The target was a Ref family recombination enhancement nuclease from Gammaproteobacteria, possibly a single domain of it: MSRKQKTKTEKQHLADVAELGCIACRMDGFIEFGECQATPHHITTGKGMGEMRSDFETIPLCYEHHQGKTISVHGTPEKFRMTFGKETDLLELTKQDLKELRAQKIGG

The starting binder was a 113-residue nanobody, numbered sequentially along its chain: DVQLQASGGGSVQAGGSLRLSCVASQNISSFQNMGWYRQVPGSQRERVALINKVQILYAGSVEGRFTISRDNAKNSIYLQMNNLKPEDSAVYYCRALRRRSYWGQGTQVTVSS

Computed backbone of the complex, before any changes:
Amino acid sequence: MSRKQKTKTEKQHLADVAELGCIACRMDGFIEFGECQATPHHITTGKGMGEMRSDFETIPLCYEHHQGKTISVHGTPEKFRMTFGKETDLLELTKQDLKELRAQKIGG
Amino acid sequence: DVQLQASGGGSVQAGGSLRLSCVASQNISSFQNMGWYRQVPGSQRERVALINKVQILYAGSVEGRFTISRDNAKNSIYLQMNNLKPEDSAVYYCRALRRRSYWGQGTQVTVSS
């Protein structure tokens, strides 16, 4: 069985998410849009084993907030949630940020 | 540009209350994130409270004592600070975030023991 290839739209979405920069760093006031590249993190809330991950359900995180030991989704999930909120809320904020990012590309 | 004007700081005794206000020069309904941050000289600025369209978040040290609110009609956000403690003394800054951050000039809060 062949592995499904990413579409152009999926690749562009992930690139846009990465371009936003780490949402946690932005919420804390340390960076703005595009001041660092982030890794798209596929949210895991409500997903069971074998459930397909969607590239459209990603939030931008730097390494430290993704996998670090101080405050991260993987290293300290409860502390991350208390500090930045639920992944589903961060996903909604990311979708709103993407709308703003994409609108600025049209306006110039 | 968006300009933010913070006010409402002052000196109070421990256990007292203050209400901070931040008025924006533009309609704030378009800002996803707005918040209050504080800084003591020589330390990093820390997030105190954040309000956006999906959530309100507080620093653990102020939860239950501080309340952020937003009034789009007045282009303002507020921070009600109750049961103030000396460790709450700092310059408080309001912030509006869209593509970039806009910061107010800060307002001093001083809590005496």
């Amino acid at each position: 069985m062949s592995r499904k290839q990413k579409t152009k739209t999926e690749k562009q979405h992930l690139a846009d998410v990465a371009e936003l920069g780490c949402i946690a760093c932005r919420m804390d006031g340390f960076i703005e849009f595009g001041e660092c590249q982030a890794t798209p993190h596929h949210i895991t809330t409500g997903k069971g084993m074998g459930e397909m991950r969607s590239d459209f359900e990603t939030i931008p995180l730097c390494y430290e907030h993704h996998q670090g030991k101080t405050i991260s989704v993987h290293g300290t999930p409860e502390k991350f949630r208390m500090t930045f909120g639920k992944e589903t809320d961060l996903l909604e904020l990311t979708k709103q940020d993407l709308k703003e990012l994409r609108a600025q590309k049209i306006g110039g | 540009d968006v300009q933010l004007q913070a006010s409402g700081g002052g000196s109070v005794q421990a256990g007292g209350s203050l209400r901070l206000s931040c008025v924006a020069s533009q309609n704030i309904s378009s800002f996803q994130n707005m918040g209050w941050y504080r800084q003591v000289p020589g330390s990093q600025r820390e997030r105190v409270a954040l309000i956006n369209k999906v959530q309100i978040l507080y620093a653990g040290s102020v939860e239950g004592r501080f309340t952020i609110s937003r009034d789009n009609a007045k282009n303002s956000i507020y921070l009600q600070m109750n049961n103030l403690k000396p460790e709450d003394s700092a310059v408080y800054y309001c912030r509006a975030l869209r593509r970039r951050s806009y910061w107010g000039q800060g307002t001093q809060v001083t809590v005496s023991s």

The site combined hydrophobic target residues, including Met27, Phe33, Phe84 and Leu93, with many acids: Asp28, Glu32, Asp89, Glu92, Asp97 and Glu100. All three of the nanobody's CDR loops touched it, as did part of the framework. Every structure and every change in binding described here was computed, and none was measured.

## Candidate 1

The pair p.Gln55Phe/p.Arg98Phe was predicted to impair binding. In CDR2, Gln55 had hydrogen-bonded to target Asp89; in CDR3, Arg98 had formed a salt bridge with target Glu100. Both phenylalanines found surfaces to rest on, but their packing apparently could not repay the lost polar bonds.

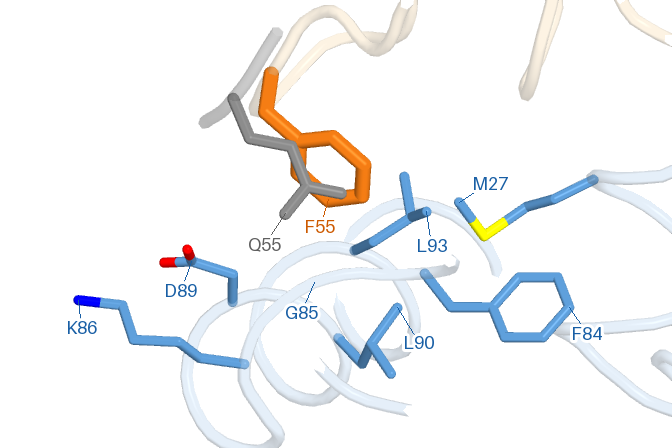
The p.Gln55Phe mutation near target Met27, Asp89, Leu90 and Leu93, with the old side chain gray, the new one orange and the target blue. These views use one predicted model apiece and draw its polar contacts as dashes; only those that persist from model to model count as bonds in the text.

## Candidate 2

With p.Asn33Asp/p.Gln55Ile, predicted affinity stayed about level. CDR1 position 33, previously without a steady partner, gained a salt bridge to target Arg26. Ile55 traded the hydrogen bond for packing against target Asp89 and Leu90, and binder Arg98 lost its salt bridge. Gains and losses may have cancelled, and the starting design remained the running best.

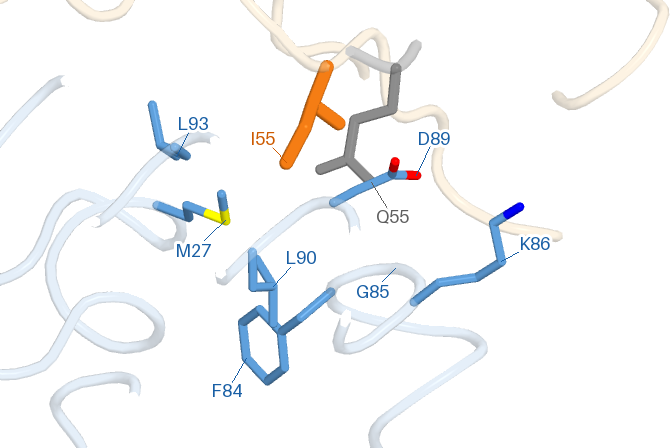
The p.Gln55Ile mutation beside target Asp89 and Leu90.

## Candidate 3

Predicted affinity fell sharply with p.Val54Leu/p.Leu57Ile. Both CDR2 positions kept their partners: target Asp89, Glu92 and Leu93 for position 54, and target Phe84 for position 57. The contacts did not explain the drop.

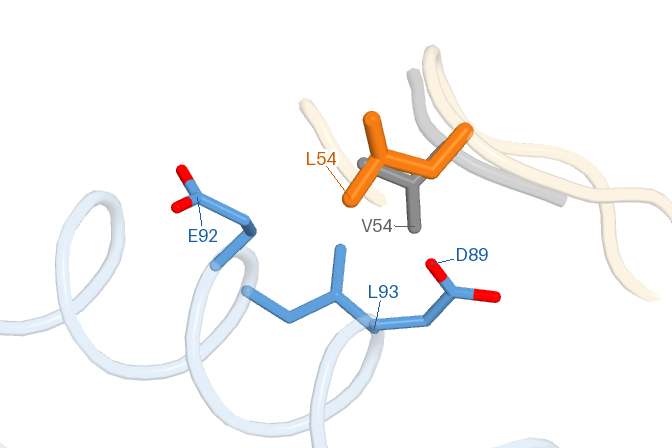
The p.Val54Leu mutation beside target Asp89, Glu92 and Leu93.

## Candidate 4

The mutations p.Leu57Arg/p.Arg95Leu were predicted to impair binding severely, and the complex could not be modelled reliably. Leu57 had lain against target Phe84, while Arg95 in CDR3 had hydrogen-bonded to the backbone of target Arg26 and Met27. A charge suits an aromatic contact less obviously than leucine does, and leucine's side chain cannot donate hydrogen bonds, so either could have contributed.

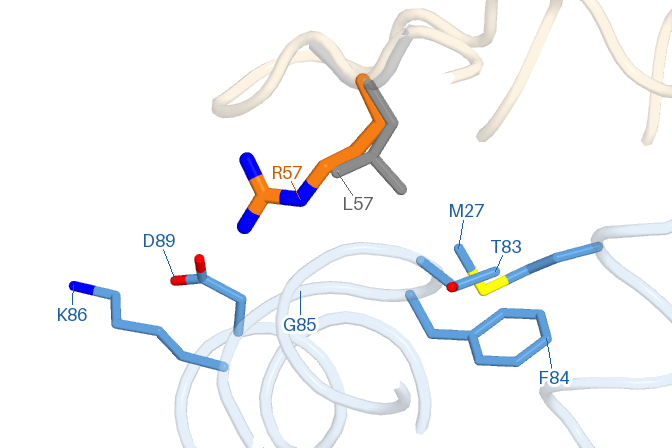
The p.Leu57Arg mutation, overlaid on the earlier pose, near target Met27 and Phe84.

## Candidate 5

For p.Asn52Arg/p.Ser101Gly, predicted affinity plunged, and no convincing arrangement of the chains emerged. Asn52 in CDR2 had touched target Leu93, where arginine may have been too bulky. In CDR3, glycine removed the hydroxyl through which Ser101 had bonded to target Glu32.

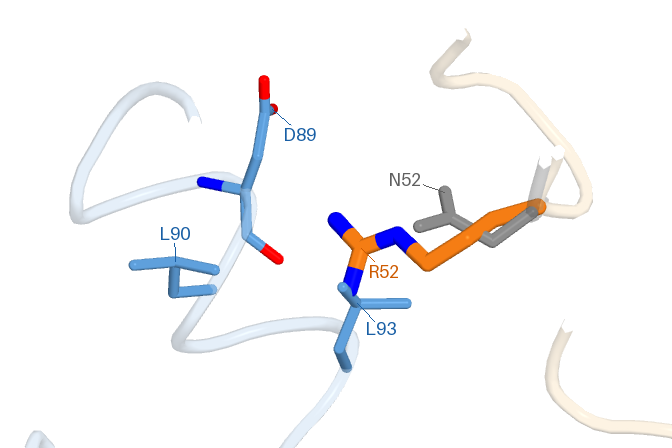
The p.Asn52Arg mutation, overlaid on the earlier pose, near target Asp89, Leu90 and Leu93.

## Candidate 6

A large fall in predicted affinity also followed p.Asn52Asp/p.Gln55Lys, again with the binder's placement uncertain. Lysine might in principle have paired with target Asp89, the partner of Gln55. Aspartate, however, would have put a charge against hydrophobic target Leu93, one possible cost.

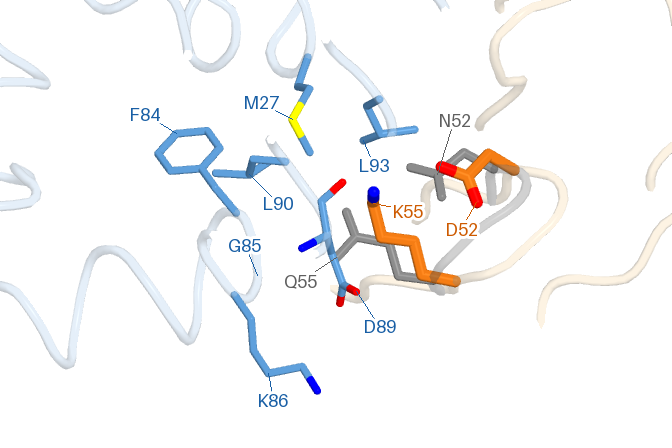
The mutations p.Asn52Asp/p.Gln55Lys, overlaid on the earlier pose, near target Asp89 and Leu93.

## Candidate 7

The combination p.Leu57Ile/p.Arg98His was predicted to impair binding. Ile57 kept target Phe84 and added Thr83, but His98 only grazed target Glu100. Shorter than arginine and mostly neutral, histidine gave up the salt bridge, which may account for part of the loss.

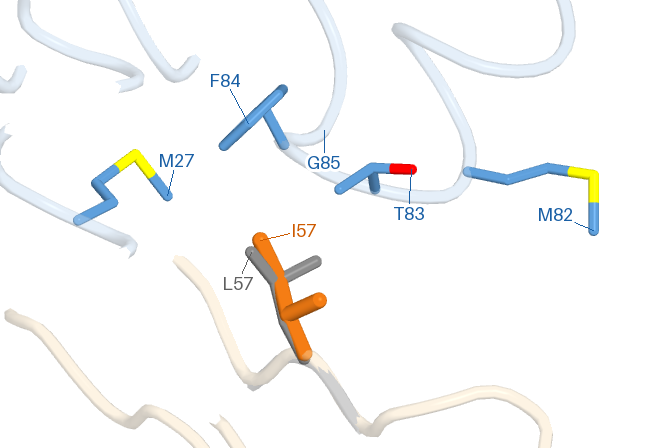
The p.Leu57Ile mutation beside target Thr83 and Phe84.

## Candidate 8

With p.Gln32Thr/p.Val54Arg, predicted affinity dropped steeply, leaving no trustworthy model of the complex. Gln32 in CDR1 had reached target Gln96, and Val54 had nestled against target Asp89, Glu92 and Leu93. Those two acids evidently did not guarantee a welcome for arginine, although threonine may have shared the blame.

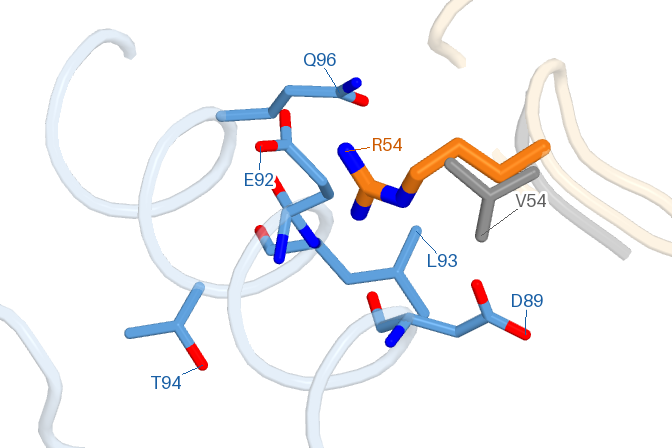
The p.Val54Arg mutation, overlaid on the earlier pose, near target Asp89, Glu92 and Leu93.

## Candidate 9

Together, p.Leu57Gln/p.Arg98His were predicted to impair binding greatly, and the binding geometry was unresolved. The same histidine had done better alongside Ile57 in candidate 7. That comparison suggested that polar glutamine was the poorer neighbor for target Phe84.

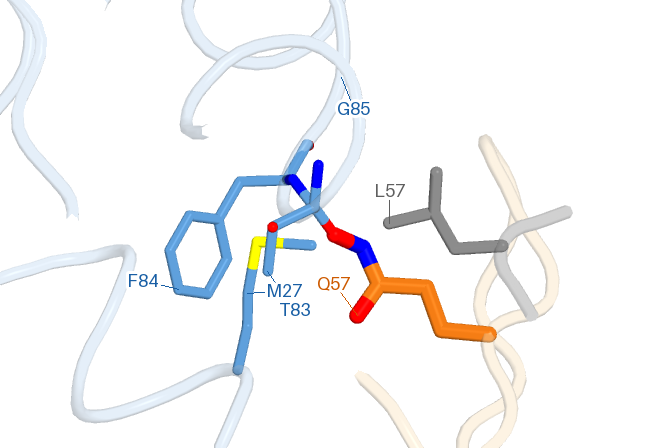
The p.Leu57Gln mutation near target Met27 and Phe84.

## Candidate 10

The pair p.Asn33Tyr/p.Val54Phe was predicted to improve binding. Where Asn33 had made no lasting contact, Tyr33 lay against target Met27 and Leu93 and hydrogen-bonded to target Asp97. A ring tipped with a hydroxyl plausibly suited this boundary between hydrophobic and acidic surface. Phe54 offered a broader face to valine's old partners, target Asp89, Glu92 and Leu93. Their separate contributions were unknown, and both entered the new running best.

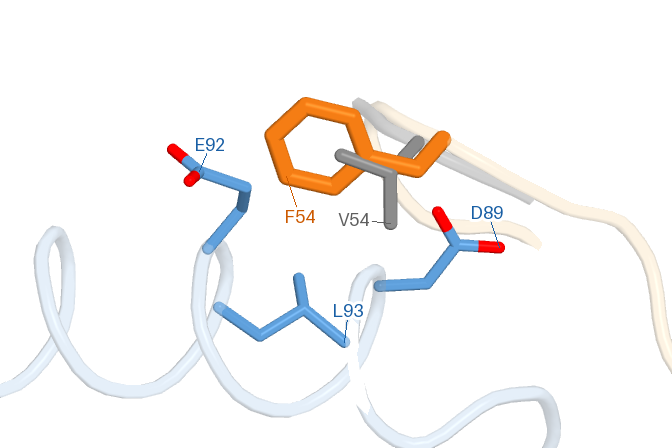
The p.Val54Phe mutation beside target Asp89, Glu92 and Leu93.

## Candidate 11

Predicted affinity rose with p.Gln32Asn/p.Asn52Thr. In the running best, Gln32 had touched target Gln96 and hydrogen-bonded to target Asp97; the shorter Asn32 kept just the bond. Thr52, small and neutral, stayed against target Leu93. Binder Tyr33 now also packed against target Asp97, and binder Phe54 against target Gln96, suggesting a snugger fit. Both mutations were carried forward.

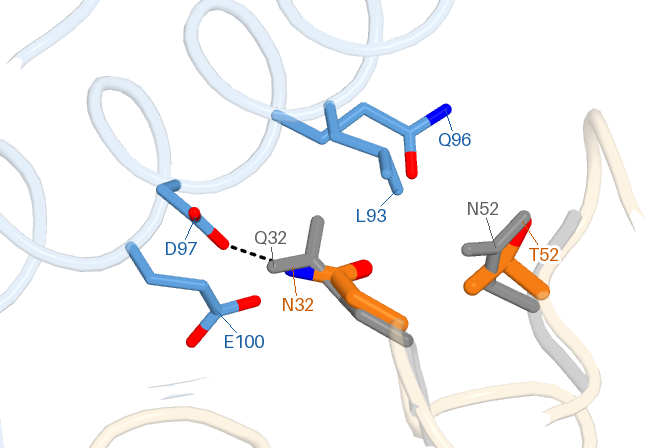
The mutations p.Gln32Asn/p.Asn52Thr near target Leu93, Gln96 and Asp97.

## Candidate 12

With p.Asn32Asp/p.Tyr33Arg, predicted affinity fell. Asp32 replaced the hydrogen bond to target Asp97 with a close approach of two negative charges. Arg33 formed a salt bridge with that acid, but lost target Met27 and sat near positive target Arg26. Repulsion may have outweighed the gains.

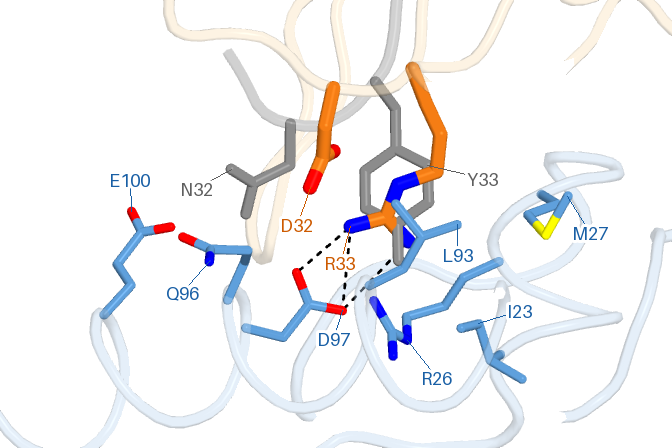
The mutations p.Asn32Asp/p.Tyr33Arg near target Arg26, Met27, Leu93 and Asp97.

## Candidate 13

The mutations p.Asn32Arg/p.Leu50Ile were predicted to impair binding. Arg32 exchanged a hydrogen bond to target Asp97 for salt bridges to both Asp97 and Glu100, while Ile50 in CDR2 kept leucine's contact with target Met27. The contacts offered no clear cause, and extra salt bridges did not ensure a better prediction.

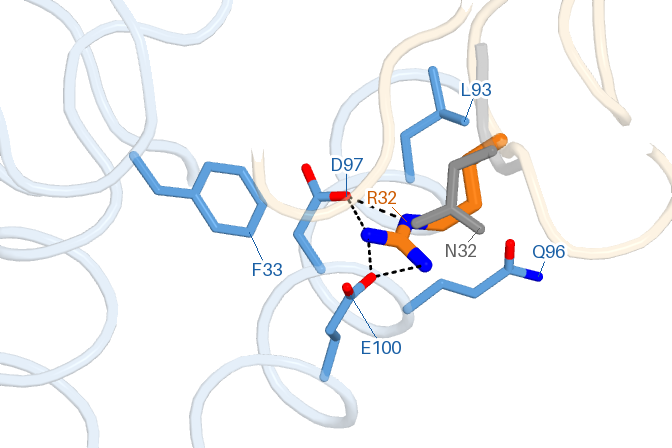
The p.Asn32Arg mutation beside target Gln96, Asp97 and Glu100.

## Candidate 14

Predicted affinity fell a long way with p.Leu57Phe/p.Ser101Met. Phe57 extended beyond target Phe84 to Met27 and Gly85. Binder Met101 touched target Ile31 and Glu32 but lacked both of serine's hydrogen bonds to Glu32, and binder Gln44 left target Phe30. Added bulk may have disturbed the fit.

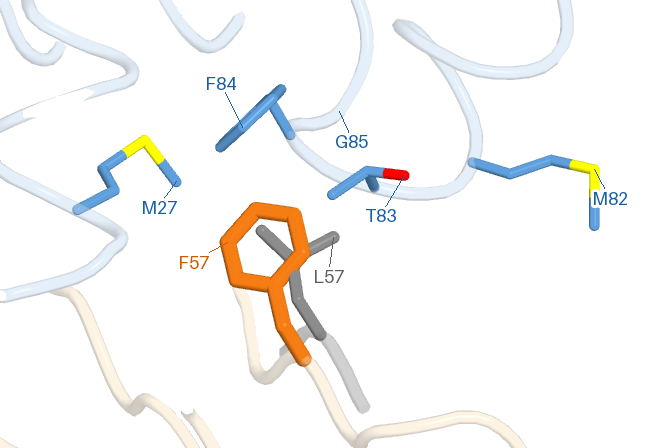
The p.Leu57Phe mutation beside target Met27, Phe84 and Gly85.

## Candidate 15

The pair p.Tyr33Arg/p.Leu97Arg was predicted to impair binding badly. Arg33 again gave up tyrosine's contact with target Met27. CDR3 position 97, previously at the fringe of the interface, now reached target Phe33. Both arginines formed salt bridges with target Asp97, yet both approached target Arg26, probably crowding positive charge together. Binder Asn32 also lost its hydrogen bond.

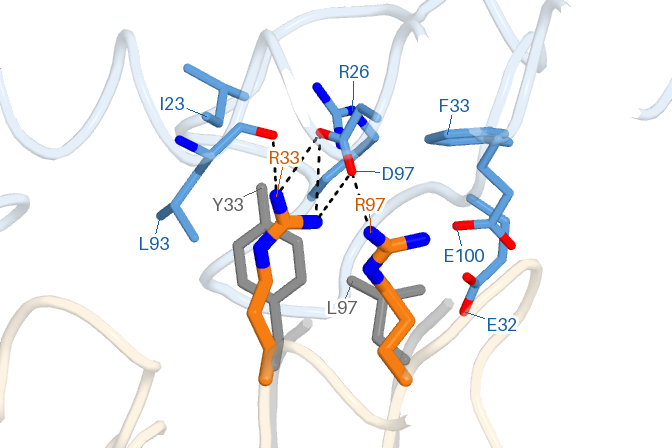
The mutations p.Tyr33Arg/p.Leu97Arg near target Arg26, Phe33 and Asp97.

## Candidate 16

Under p.Tyr33Asp/p.Phe54Pro, predicted affinity declined. Binder Asp33 retained only target Leu93, losing Met27 and Asp97. Pro54 kept target Asp89 and Glu92 but no longer reached Leu93 or Gln96. Removing both aromatic rings probably left this surface less well covered.

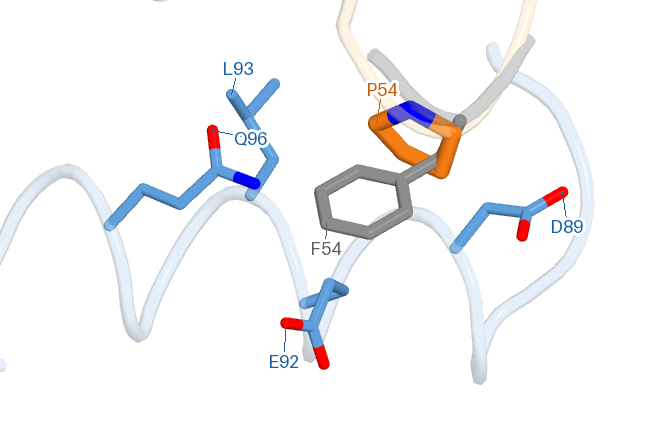
The p.Phe54Pro mutation near target Asp89, Glu92, Leu93 and Gln96.

## Candidate 17

A steep fall in predicted affinity came with p.Leu57His/p.Arg95Gln. His57 still touched target Phe84, but Gln95 bonded to the backbone of target Gly29 instead of Arg26 and Met27. Framework Tyr37 lost its bond to target Met27, and Gln44 its contact with target Phe30. Losing arginine's reach may have unsettled this region.

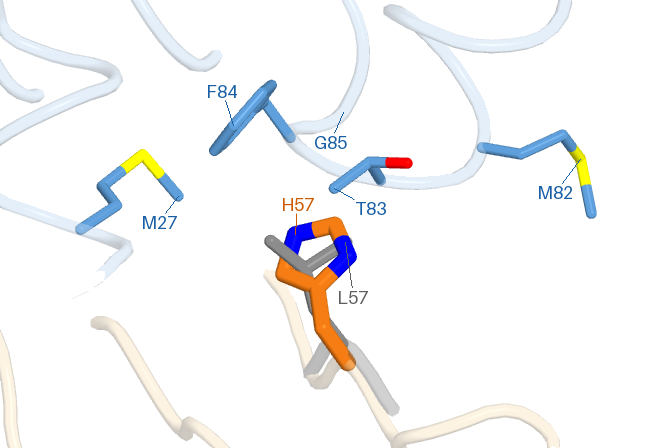
The p.Leu57His mutation near target Met27 and Phe84.

## Candidate 18

The combination p.Ile56Pro/p.Arg99Leu was predicted to improve binding. CDR2 position 56 had no stable target contact before or after, though proline could have stiffened the loop. In CDR3, Arg99 had lain against target Phe33, Glu100 and Gln104. Leu99 kept the first two and added target Asp97 and Leu101, plausibly fitting the hydrophobic side chains better. The backbones of binder positions 98 and 99 now bonded to target Arg26, and binder Arg95 gained a salt bridge to target Glu32. Both mutations joined the running best.

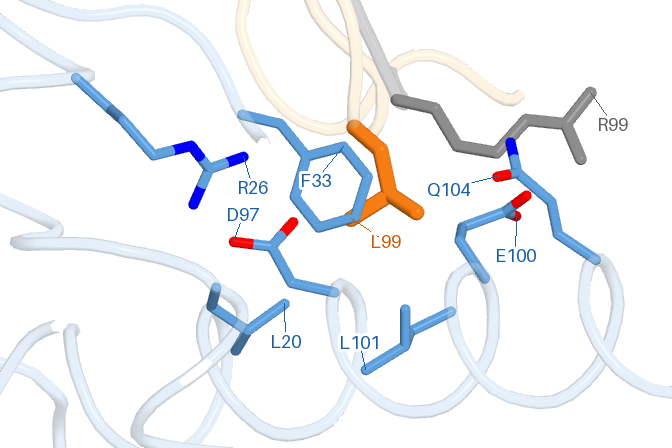
The p.Arg99Leu mutation among target Arg26, Phe33, Asp97, Glu100 and Leu101.

## Candidate 19

With p.Asn32Thr/p.Ser101Met, predicted affinity fell heavily. Thr32 preserved asparagine's contacts with target Gln96 and Asp97 and added target Leu93. Binder Met101 again replaced the hydrogen bonds to target Glu32 with packing, while binder Arg95 lost its salt bridge and Arg98 its backbone bond. A disturbed CDR3 seemed the likelier cause, though neither mutation was tested alone.

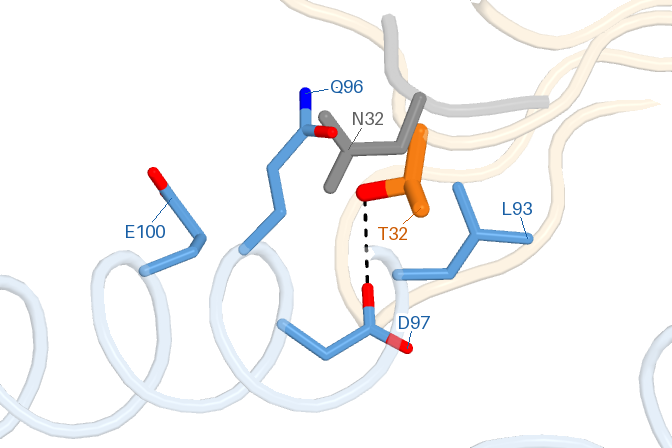
The p.Asn32Thr mutation beside target Leu93, Gln96 and Asp97.

## What the predictions favored

The best design overall was candidate 18, with a confidently modelled interface and a predicted affinity far above that of the start. It carried p.Gln32Asn/p.Asn33Tyr/p.Asn52Thr/p.Val54Phe/p.Ile56Pro/p.Arg99Leu.

Its sequence was: DVQLQASGGGSVQAGGSLRLSCVASQNISSFNYMGWYRQVPGSQRERVALITKFQPLYAGSVEGRFTISRDNAKNSIYLQMNNLKPEDSAVYYCRALRLRSYWGQGTQVTVSS

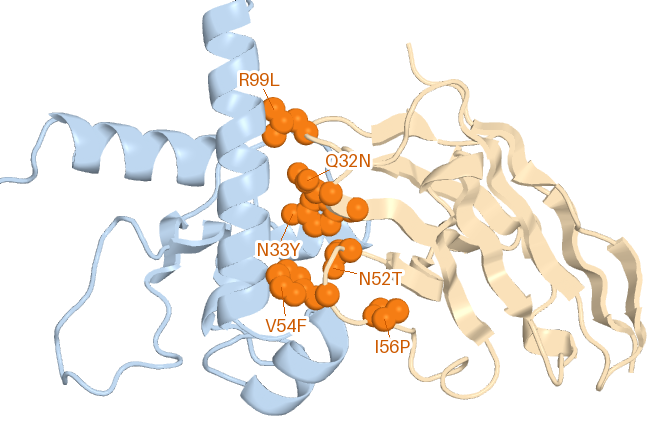
The whole final complex, with the target pale blue, the binder pale orange and the side chains that differ from the start as orange spheres.

Because mutations came in pairs, preferences at single positions remained inferences. The predictions favored uncharged side chains over the target's hydrophobic patches: tyrosine at binder position 33, spanning Met27 and Leu93 while bonding to Asp97; small threonine at 52 and aromatic phenylalanine at 54, both on Leu93; leucine at 50 on Met27; leucine at 57 on Phe84; and leucine at 99 against Phe33 and Leu101.

Around these lay polar anchors. Binder Asn32 bonded to target Asp97, Ser101 to target Glu32, and Arg95 to both Glu32 and the Arg26 backbone. Binder Lys53 paired with target Glu92. In the framework, never mutated, Tyr37 and Arg47 held target Met27, Asp28 and Thr83, and Gln44 touched Phe30.

Every candidate that replaced binder Leu57, Arg95, Arg98 or Ser101 lost predicted affinity. The predictions also argued against charges at binder positions 32 and 52, and against arginine at 33, 54 or 97. Acidic as the site was, they favored well-fitted neutral packing and preserved polar anchors over added positive charge, especially near target Arg26.